User: The target is a DUF4926 domain-containing protein, possibly just one domain of it, and the binder is an antibody Fv.

Target sequence: MQTKFKRGQKVKLLVNPDPEYIEYHEEVSDNPSEIKEIKKGSIGEINIILPNGQYHVEFHDKDGNAIAYVPMAEESLEAAE

Starting design: VH: EVQLVQSGPELKKPGASVKVSCKASGYTSTGGFINWVRQAPGQGLEWMGWIYPLLGLPTYADDFKGRFVFSLDTSVSTAYLQISSLKAEDTAVYYCERTLYDENWGQGTLVTVSS VL: DIQVTQSPSSLSASVGDRVTITCITSTDVGKFLNWYQQKPGKVPKLLISGRNTLQPGVPSRFSGSGSGTDFTLTISSLQPEDVATYYCLQLNDSPFTFGQGTKVEIK

Here is the predicted structure of the unmutated complex.
């Protein structure tokens, strides 16, 4: 299977993710007013390349802590600079 | 607080099948991946593969494609490892392990295959 | 598959000694290398993730370093409770691969 993105690569969301498939890190819920919204334009990092060709995308807060994960189709992502 | 509890030891004959369970408890989050790791007696750790519970997608290491099947029952927060056509060399402790939040290992399940 | 060569396969040292264990990977794995401890008769325990991130509850005498293909686990002052087998795991490319382990004993 040929893939466009690699583990660790920064990507930008081209669409809003399906809220049902957003997995928030448990510690994020302790400060809900500080939760960074995951939406179109959000920058994430490829965590895992899934066997169905989708990507497990990891999002971080301003301090670099992982806050959420979302499976995203390749066409819903673009490389980020 | 999250615990992975595996099913008990199994004694099997060559050619039989076994199904090892790995039940998550302690909270309802489904995050992360469930890894399966094998350790034969006196040997090192061997990564068998994992399953992504959110989408039910397994990935197998090459040596574990075929007779080894990962599956889920999300209604009871349980992952399964099924081994068919058991061979003596399948004798090992099988661990499940969950990642992404705190690292959690099951206690291991000894499968013994002996004629 | 990425080959992971761990050395030494075993070592014996005195309490208070500095101990180093190395893992060499066949290709660049970036930061995607973990270190595990398995005490006799126990389940494995993650010590260090992402080459150098010490896990909660792990004593500060443990540290990880390295980059790319060369990685080191260091125990700055060996203690009796550190008797265990130590494993590295590369998790950059599937299939993920463990080193063969390093058995650490007290003289």
């Amino acid at each position: 299977m040929q893939t466009k993105f690699k583990r660790g690569q920064k990507v930008k969301l081209l669409v809003n993710p399906d809220p049902e498939y957003i997995e928030y890190h448990e510690e994020v819920s302790d400060n809900p007013s500080e939760i960074k919204e995951i939406k179109k334009g959000s920058i994430g990092e490829i965590n895992i390349i899934l066997p169905n060709g989708q990507y497990h995308v990891e999002f971080h807060d301003k301090d670099g802590n992982a806050i959420a994960y979302v499976p995203m189709a390749e066409e819903s992502l673009e490389a980020a600079e | 607080e999250v615990q992975l509890v595996q099913s008990g030891p199994e004694l099997k004959k060559p050619g039989a099948s076994v199904k090892v369970s790995c039940k998550a408890s302690g909270y309802t989050s489904t995050g992360g991946f469930i890894n399966w790791v094998r350790q034969a007696p006196g040997q090192g750790l061997e990564w068998m593969g994992w399953i992504y519970p959110l989408l039910g997608l397994p990935t197998y290491a090459d040596d574990f494609k075929g007779r080894f099947v990962f599956s889920l029952d999300t209604s009871v927060s349980t992952a399964y490892l099924q081994i068919s056509s058991l061979k003596a060399e399948d004798t090992a402790v099988y661990y499940c392990e969950r990642t992404l939040y705190d690292e959690n290992w099951g206690q291991g399940t000894l499968v013994t295959v002996s004629s | 598959d990425i080959q992971v060569t761990q050395s030494p396969s075993s070592l014996s040292a005195s309490v208070g000694d500095r101990v180093t264990i190395t893992c060499i990977t066949s290709t660049d794995v970036g930061k995607f290398l973990n270190w595990y401890q398995q005490k006799p008769g126990k389940v494995p325990k993650l010590l260090i993730s992402g080459r150098n991130t010490l896990q909660p509850g792990v004593p500060s005498r443990f540290s990880g370093s390295g980059s790319g293909t060369d990685f080191t686990l260091t125990i700055s002052s060996l203690q009796p409770e550190d008797v265990a087998t130590y494993y590295c795991l590369q998790l950059n490319d599937s299939p993920f691969t463990f080193g063969q382990g390093t058995k650490v004993e007290i003289k």

How does this design sit?

Expert: All structures and binding effects here are computed predictions, not laboratory measurements. Numbering runs sequentially along each chain.

Heavy Phe33, Trp50 and Tyr52 cover a strand surface formed by target Ile48, Leu50 and His56, with Tyr52 also hydrogen-bonding to target Glu23. Nearby, heavy Leu54, Leu55 and Leu57 lie against a patch including target Tyr21, Pro51 and Pro71. Heavy Leu100 meets target Tyr69, and heavy Tyr101 meets target Glu26. Light Phe32 and Leu91 both reach target Arg7.

User: What happens with heavy Leu55Trp in CDR-H2 and light Phe32Glu in CDR-L1?

Expert: Predicted affinity falls sharply. Leu55 originally rests on target Tyr21 and Pro71, and Phe32 on target Arg7, but the variant cannot be placed with confidence. Tryptophan's bulk or the missing phenyl ring could be responsible. The starting design remains the incumbent, the best so far.

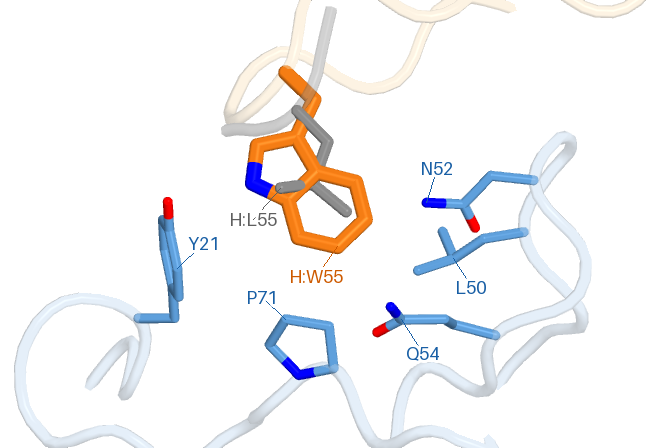
Heavy Leu55Trp near target Tyr21 and Pro71, with the old side chain gray, the new one orange and target residues blue. In every panel, a dashed line is a polar contact in that particular model; the discussion ignores those that don't recur across predictions.

User: And heavy Tyr101Phe in CDR-H3 with light Leu91Asp in CDR-L3?

Expert: This variant is predicted to bind more tightly and becomes the incumbent. Without its hydroxyl, the ring at 101 leaves target Glu26 for Tyr24, His25 and Tyr69, a plausible home for a nonpolar aromatic. Asp91 keeps the backbone hydrogen bond to target Arg7 and adds a salt bridge. Either replacement could account for the gain.

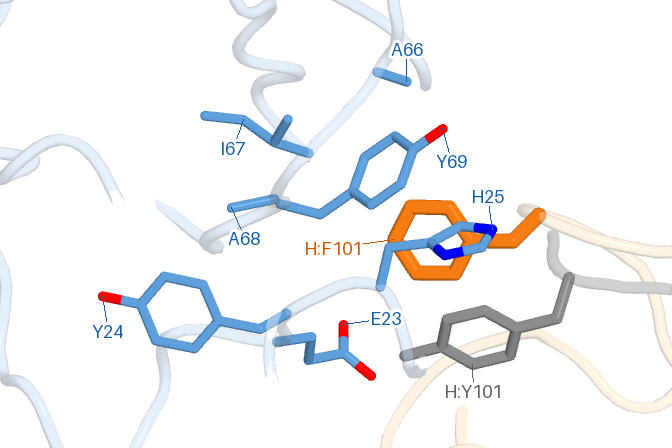
Heavy Tyr101Phe with target Tyr24, His25 and Tyr69.

User: How about heavy Gly31Asn in CDR-H1 with light Phe96Tyr in CDR-L3?

Expert: Predicted affinity rises, and both are carried forward. Gly31 only grazes target Glu23, whereas asparagine's amide hydrogen-bonds to the backbone of target Tyr24. Light 96 goes from no steady contact to brushing target Ile48, and heavy Tyr27 picks up target Glu26. The hydrogen bond is a plausible contributor, though its effect is not isolated.

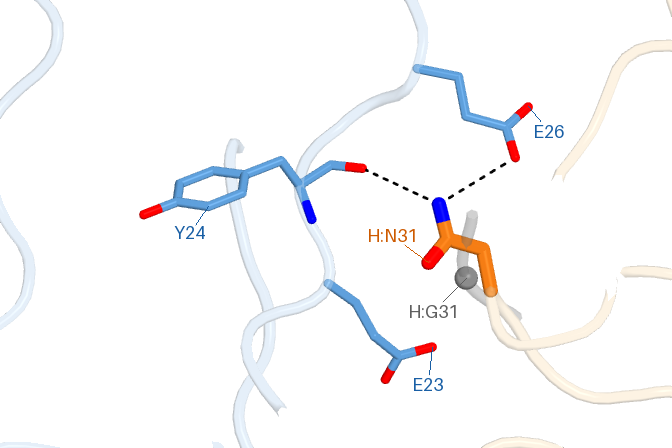
Heavy Gly31Asn beside target Glu23, Tyr24 and Glu26.

User: What does heavy Tyr52Ile, in CDR-H2, do alone?

Expert: It is expected to hurt badly, so the incumbent stays. Tyrosine hydrogen-bonds to target Glu23 and packs against Glu23, Leu50 and His56. Isoleucine, shorter and without a hydroxyl, hardly reaches Glu23 and Leu50. Heavy Phe33 also loses target Leu50, and heavy Leu54 loses target Pro71, suggesting that the tyrosine supports its neighbors.

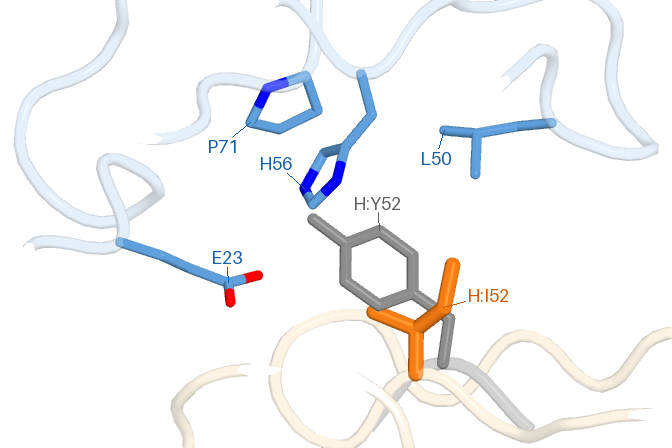
Heavy Tyr52Ile among target Glu23, Leu50, His56 and Pro71.

User: What about heavy Leu100Ile in CDR-H3 with light Phe32Pro?

Expert: Predicted affinity decreases, and neither is kept. Position 100 retains target Tyr69 but loses His56, while proline gives up the ring's packing on target Arg7 and Gly8. The light Asp91 salt bridge disappears, light Lys31 comes near the like-charged Arg7, and heavy Trp50 leaves target Ile48. Disruption around the arginine may explain much of the loss.

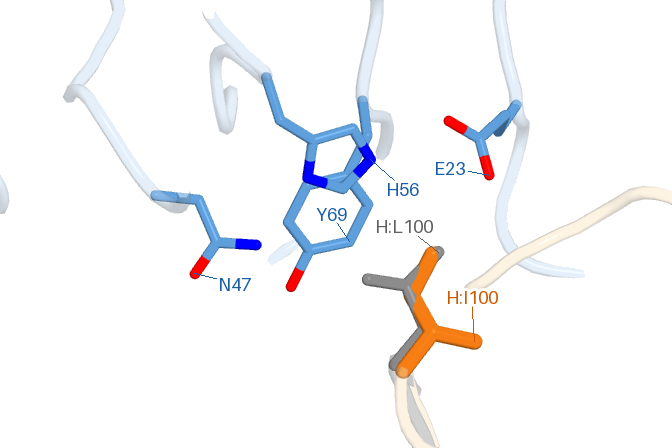
Heavy Leu100Ile near target His56 and Tyr69.

User: And heavy Tyr52Arg with heavy Leu57Phe, both in CDR-H2?

Expert: The pair is predicted to bind far more weakly and is dropped. No reliable pose emerges to compare with Tyr52 on target Glu23, Leu50 and His56, or Leu57 on target Pro51 and Asn52. Arginine could in principle pair with the glutamate, but may substitute poorly for the ring. The bulkier Phe57 could also contribute.

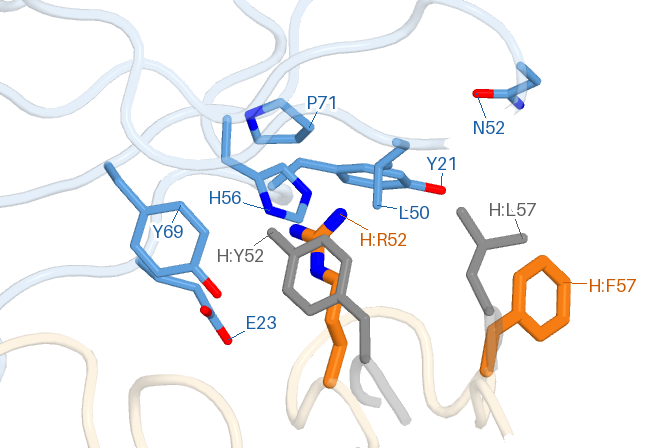
Heavy Tyr52Arg and Leu57Phe with target Glu23, Leu50, Asn52 and His56.

User: How does heavy Leu55Ile fare with light Asp91Asn?

Expert: Predicted affinity falls, leaving the incumbent in place. Isoleucine, branching closer to the backbone, holds target Tyr21 but loses Pro71. Neutral Asn91 keeps the backbone hydrogen bond to target Arg7 without the salt bridge, and heavy Tyr27 leaves target Glu26. New contacts, from heavy Tyr52 to target His56 and heavy Phe101 to target Glu23, apparently cannot compensate.

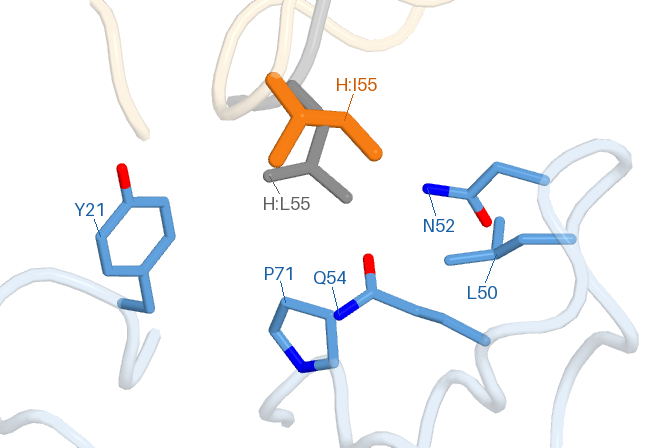
Heavy Leu55Ile near target Tyr21 and Pro71.

User: And heavy Leu55Ile with heavy Phe101Ile?

Expert: Here predicted affinity decreases steeply, and both are discarded. Ile55 again misses target Pro71. Ile101 trades target Tyr24, His25, Ile67 and Tyr69 for Glu26 alone, and heavy Trp50 loses target Ile48. Since both variants share Ile55, the deeper fall suggests that this site wants a flat aromatic ring at 101.

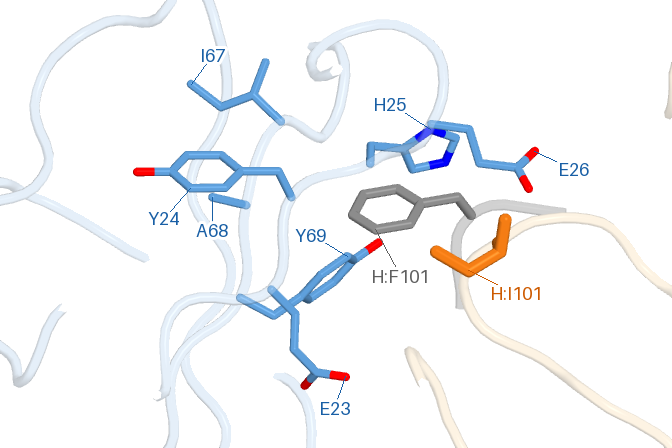
Heavy Phe101Ile with target Tyr24, His25, Glu26, Ile67 and Tyr69.

User: What about heavy Pro58Thr, in CDR-H2?

Expert: It is expected to help, and joins the incumbent. Both residues merely skim target Pro51, so direct contact does not explain the gain. Neighboring heavy Leu57 gains target Leu50, while heavy Trp50 loses target Ile48. Removing proline's backbone constraint may let the loop settle differently.

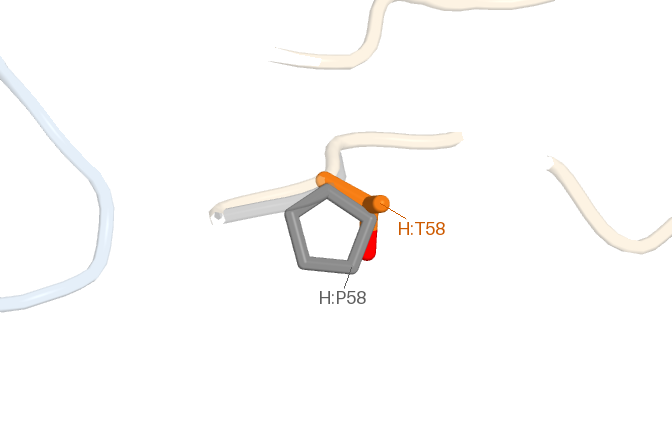
Heavy Pro58Thr, with no target residue close enough to be drawn.

User: And heavy Phe33Tyr in CDR-H1 with heavy Asp102Thr in CDR-H3?

Expert: This variant is predicted to bind much more weakly and is set aside. Tyr33 gains a hydrogen bond to target Asn47 and keeps Ile48 and His56, but loses Leu50. Thr102 drops aspartate's faint contact with target His25. Accommodating the new hydroxyl may pull the ring off its hydrophobic seat.

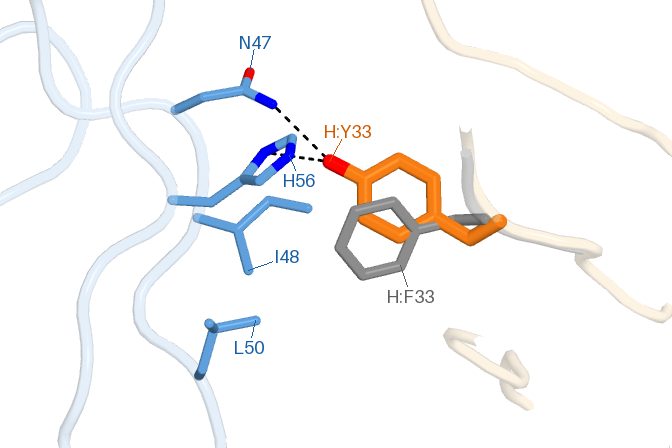
Heavy Phe33Tyr against target Asn47, Ile48, Leu50 and His56.

User: What does heavy Asp102Ser do?

Expert: Predicted affinity is essentially unchanged, and the incumbent keeps Asp102. Serine also loses the faint contact with target His25, so that contact and the charge seem dispensable. This points toward Tyr33 in the previous variant, although branched threonine need not behave like serine.

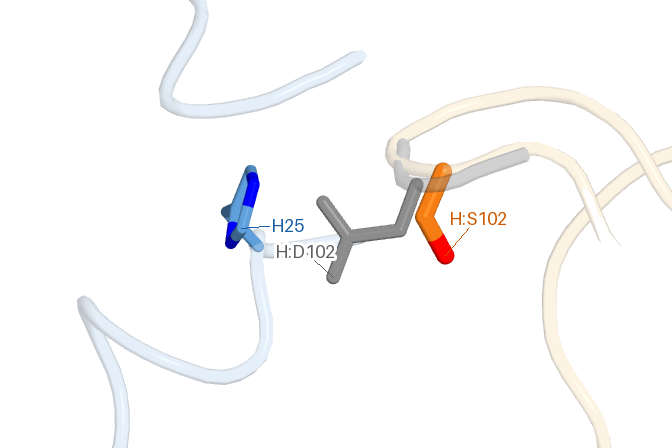
Heavy Asp102Ser near target His25.

User: How about heavy Asn31Asp with heavy Leu100Lys?

Expert: Predicted affinity holds about level, so neither is adopted. Asn31, only grazing target Glu23 in this incumbent, becomes an aspartate with no steady contact. Leu100 simply rests on target Tyr69, whereas the longer lysine packs against Glu23 and hydrogen-bonds to the Tyr24 backbone, with its own backbone bonding to Tyr69. Heavy Trp50 gains target Leu50. The replacements may offset each other, or both may matter little.

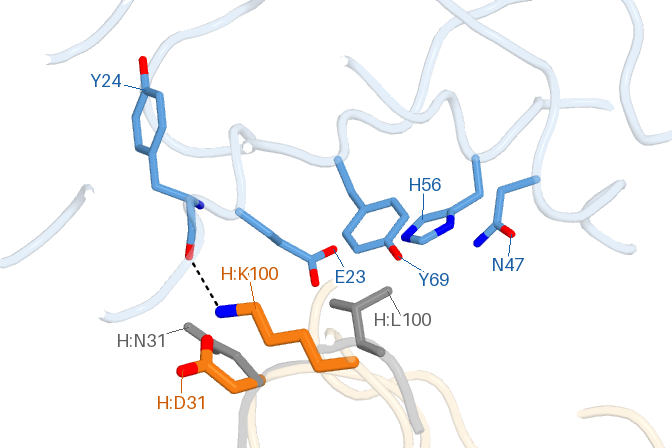
Heavy Leu100Lys and Asn31Asp with target Glu23, Tyr24 and Tyr69.

User: And heavy Tyr52Leu with heavy Thr59Val, in CDR-H2?

Expert: Together they are expected to hurt, and the incumbent stands. Leucine forfeits tyrosine's hydrogen bonds to target Glu23 and His56 and most of its packing, and heavy Phe33 again loses target Leu50. Nonpolar Val59 sits more fully on target Pro51 than threonine does, perhaps softening the loss.

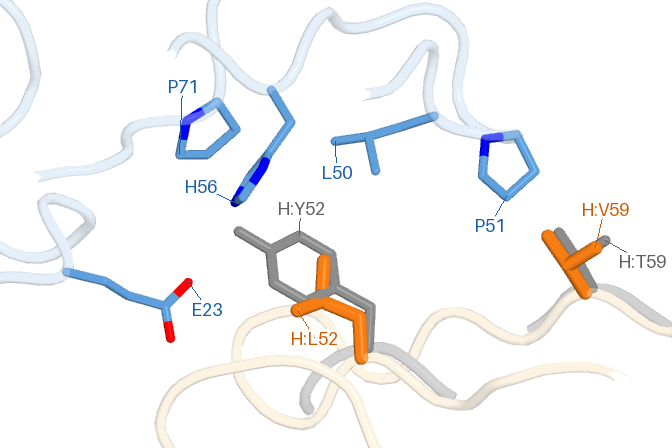
Heavy Tyr52Leu and Thr59Val with target Glu23, Leu50, Pro51 and His56.

User: What about heavy Ser29Phe in CDR-H1 with heavy Leu100Gly?

Expert: Predicted affinity increases, making this the incumbent. Position 29 has no steady target contact before or after, and glycine keeps only a trace of leucine's contact with target Tyr69. These contacts do not explain the gain. Glycine might free CDR-H3, or Phe29 might steady CDR-H1.

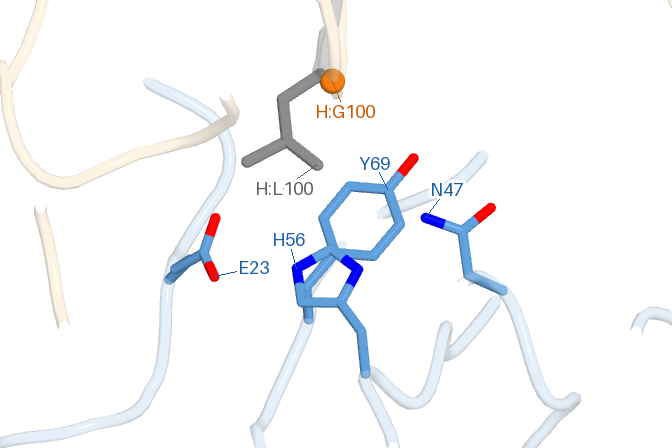
Heavy Leu100Gly near target Glu23, His56 and Tyr69.

User: And heavy Gly32His in CDR-H1 with light Phe32Glu?

Expert: Predicted affinity falls a long way, and both are rejected. In the incumbent, the Gly32 backbone hydrogen-bonds to target Glu23, and Phe32 covers target Arg7 and Gly8. The variant has no dependable pose. Histidine may crowd a close backbone approach, but both Glu32 variants fare poorly, casting suspicion on glutamate despite its charge complementing arginine.

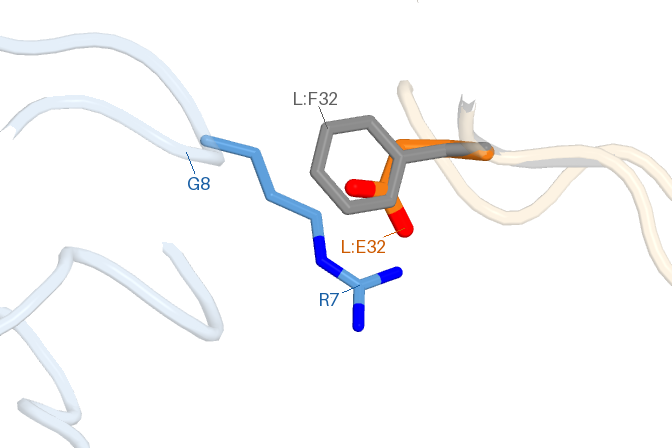
Light Phe32Glu near target Arg7 and Gly8, with the variant laid onto the earlier design's pose.

User: Which design comes out best overall?

Expert: The incumbent carrying heavy Ser29Phe, Gly31Asn, Pro58Thr, Leu100Gly and Tyr101Phe, plus light Leu91Asp and Phe96Tyr. It is predicted to bind far more tightly than the start, with a confidently modelled interface.

Final design: VH: EVQLVQSGPELKKPGASVKVSCKASGYTFTNGFINWVRQAPGQGLEWMGWIYPLLGLTTYADDFKGRFVFSLDTSVSTAYLQISSLKAEDTAVYYCERTGFDENWGQGTLVTVSS VL: DIQVTQSPSSLSASVGDRVTITCITSTDVGKFLNWYQQKPGKVPKLLISGRNTLQPGVPSRFSGSGSGTDFTLTISSLQPEDVATYYCLQDNDSPYTFGQGTKVEIK

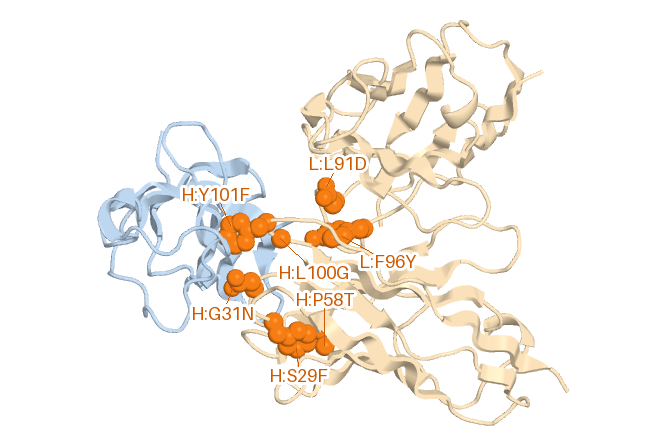
The whole final complex, with the target pale blue, the binder pale orange and side chains that differ from the start as orange spheres.

User: So what does this target want from a binder?

Expert: The predictions favor three heavy-chain aromatics: tyrosine at 52, bonding to target Glu23 while covering Leu50 and His56; phenylalanine at 33 on target Ile48, Leu50 and His56; and phenylalanine at 101 between the target's Glu23–His25 loop and Ala66–Tyr69 stretch.

Around these, they favor leucine at heavy 55 on target Tyr21 and Pro71, glycine at heavy 32 for a backbone bond to target Glu23, and asparagine at heavy 31 reaching the target Tyr24 backbone. Threonine beats proline at heavy 58, and heavy 100 needs no large side chain. Target Arg7 appears best served by phenylalanine at light 32 and aspartate at light 91.

They argue against swapping the interface rings for aliphatic or charged side chains, reshaping heavy Leu55, or adding a hydroxyl at heavy 33. Of these cautions, only heavy Tyr52Ile rests on a lone replacement; the others are inferred from pairs.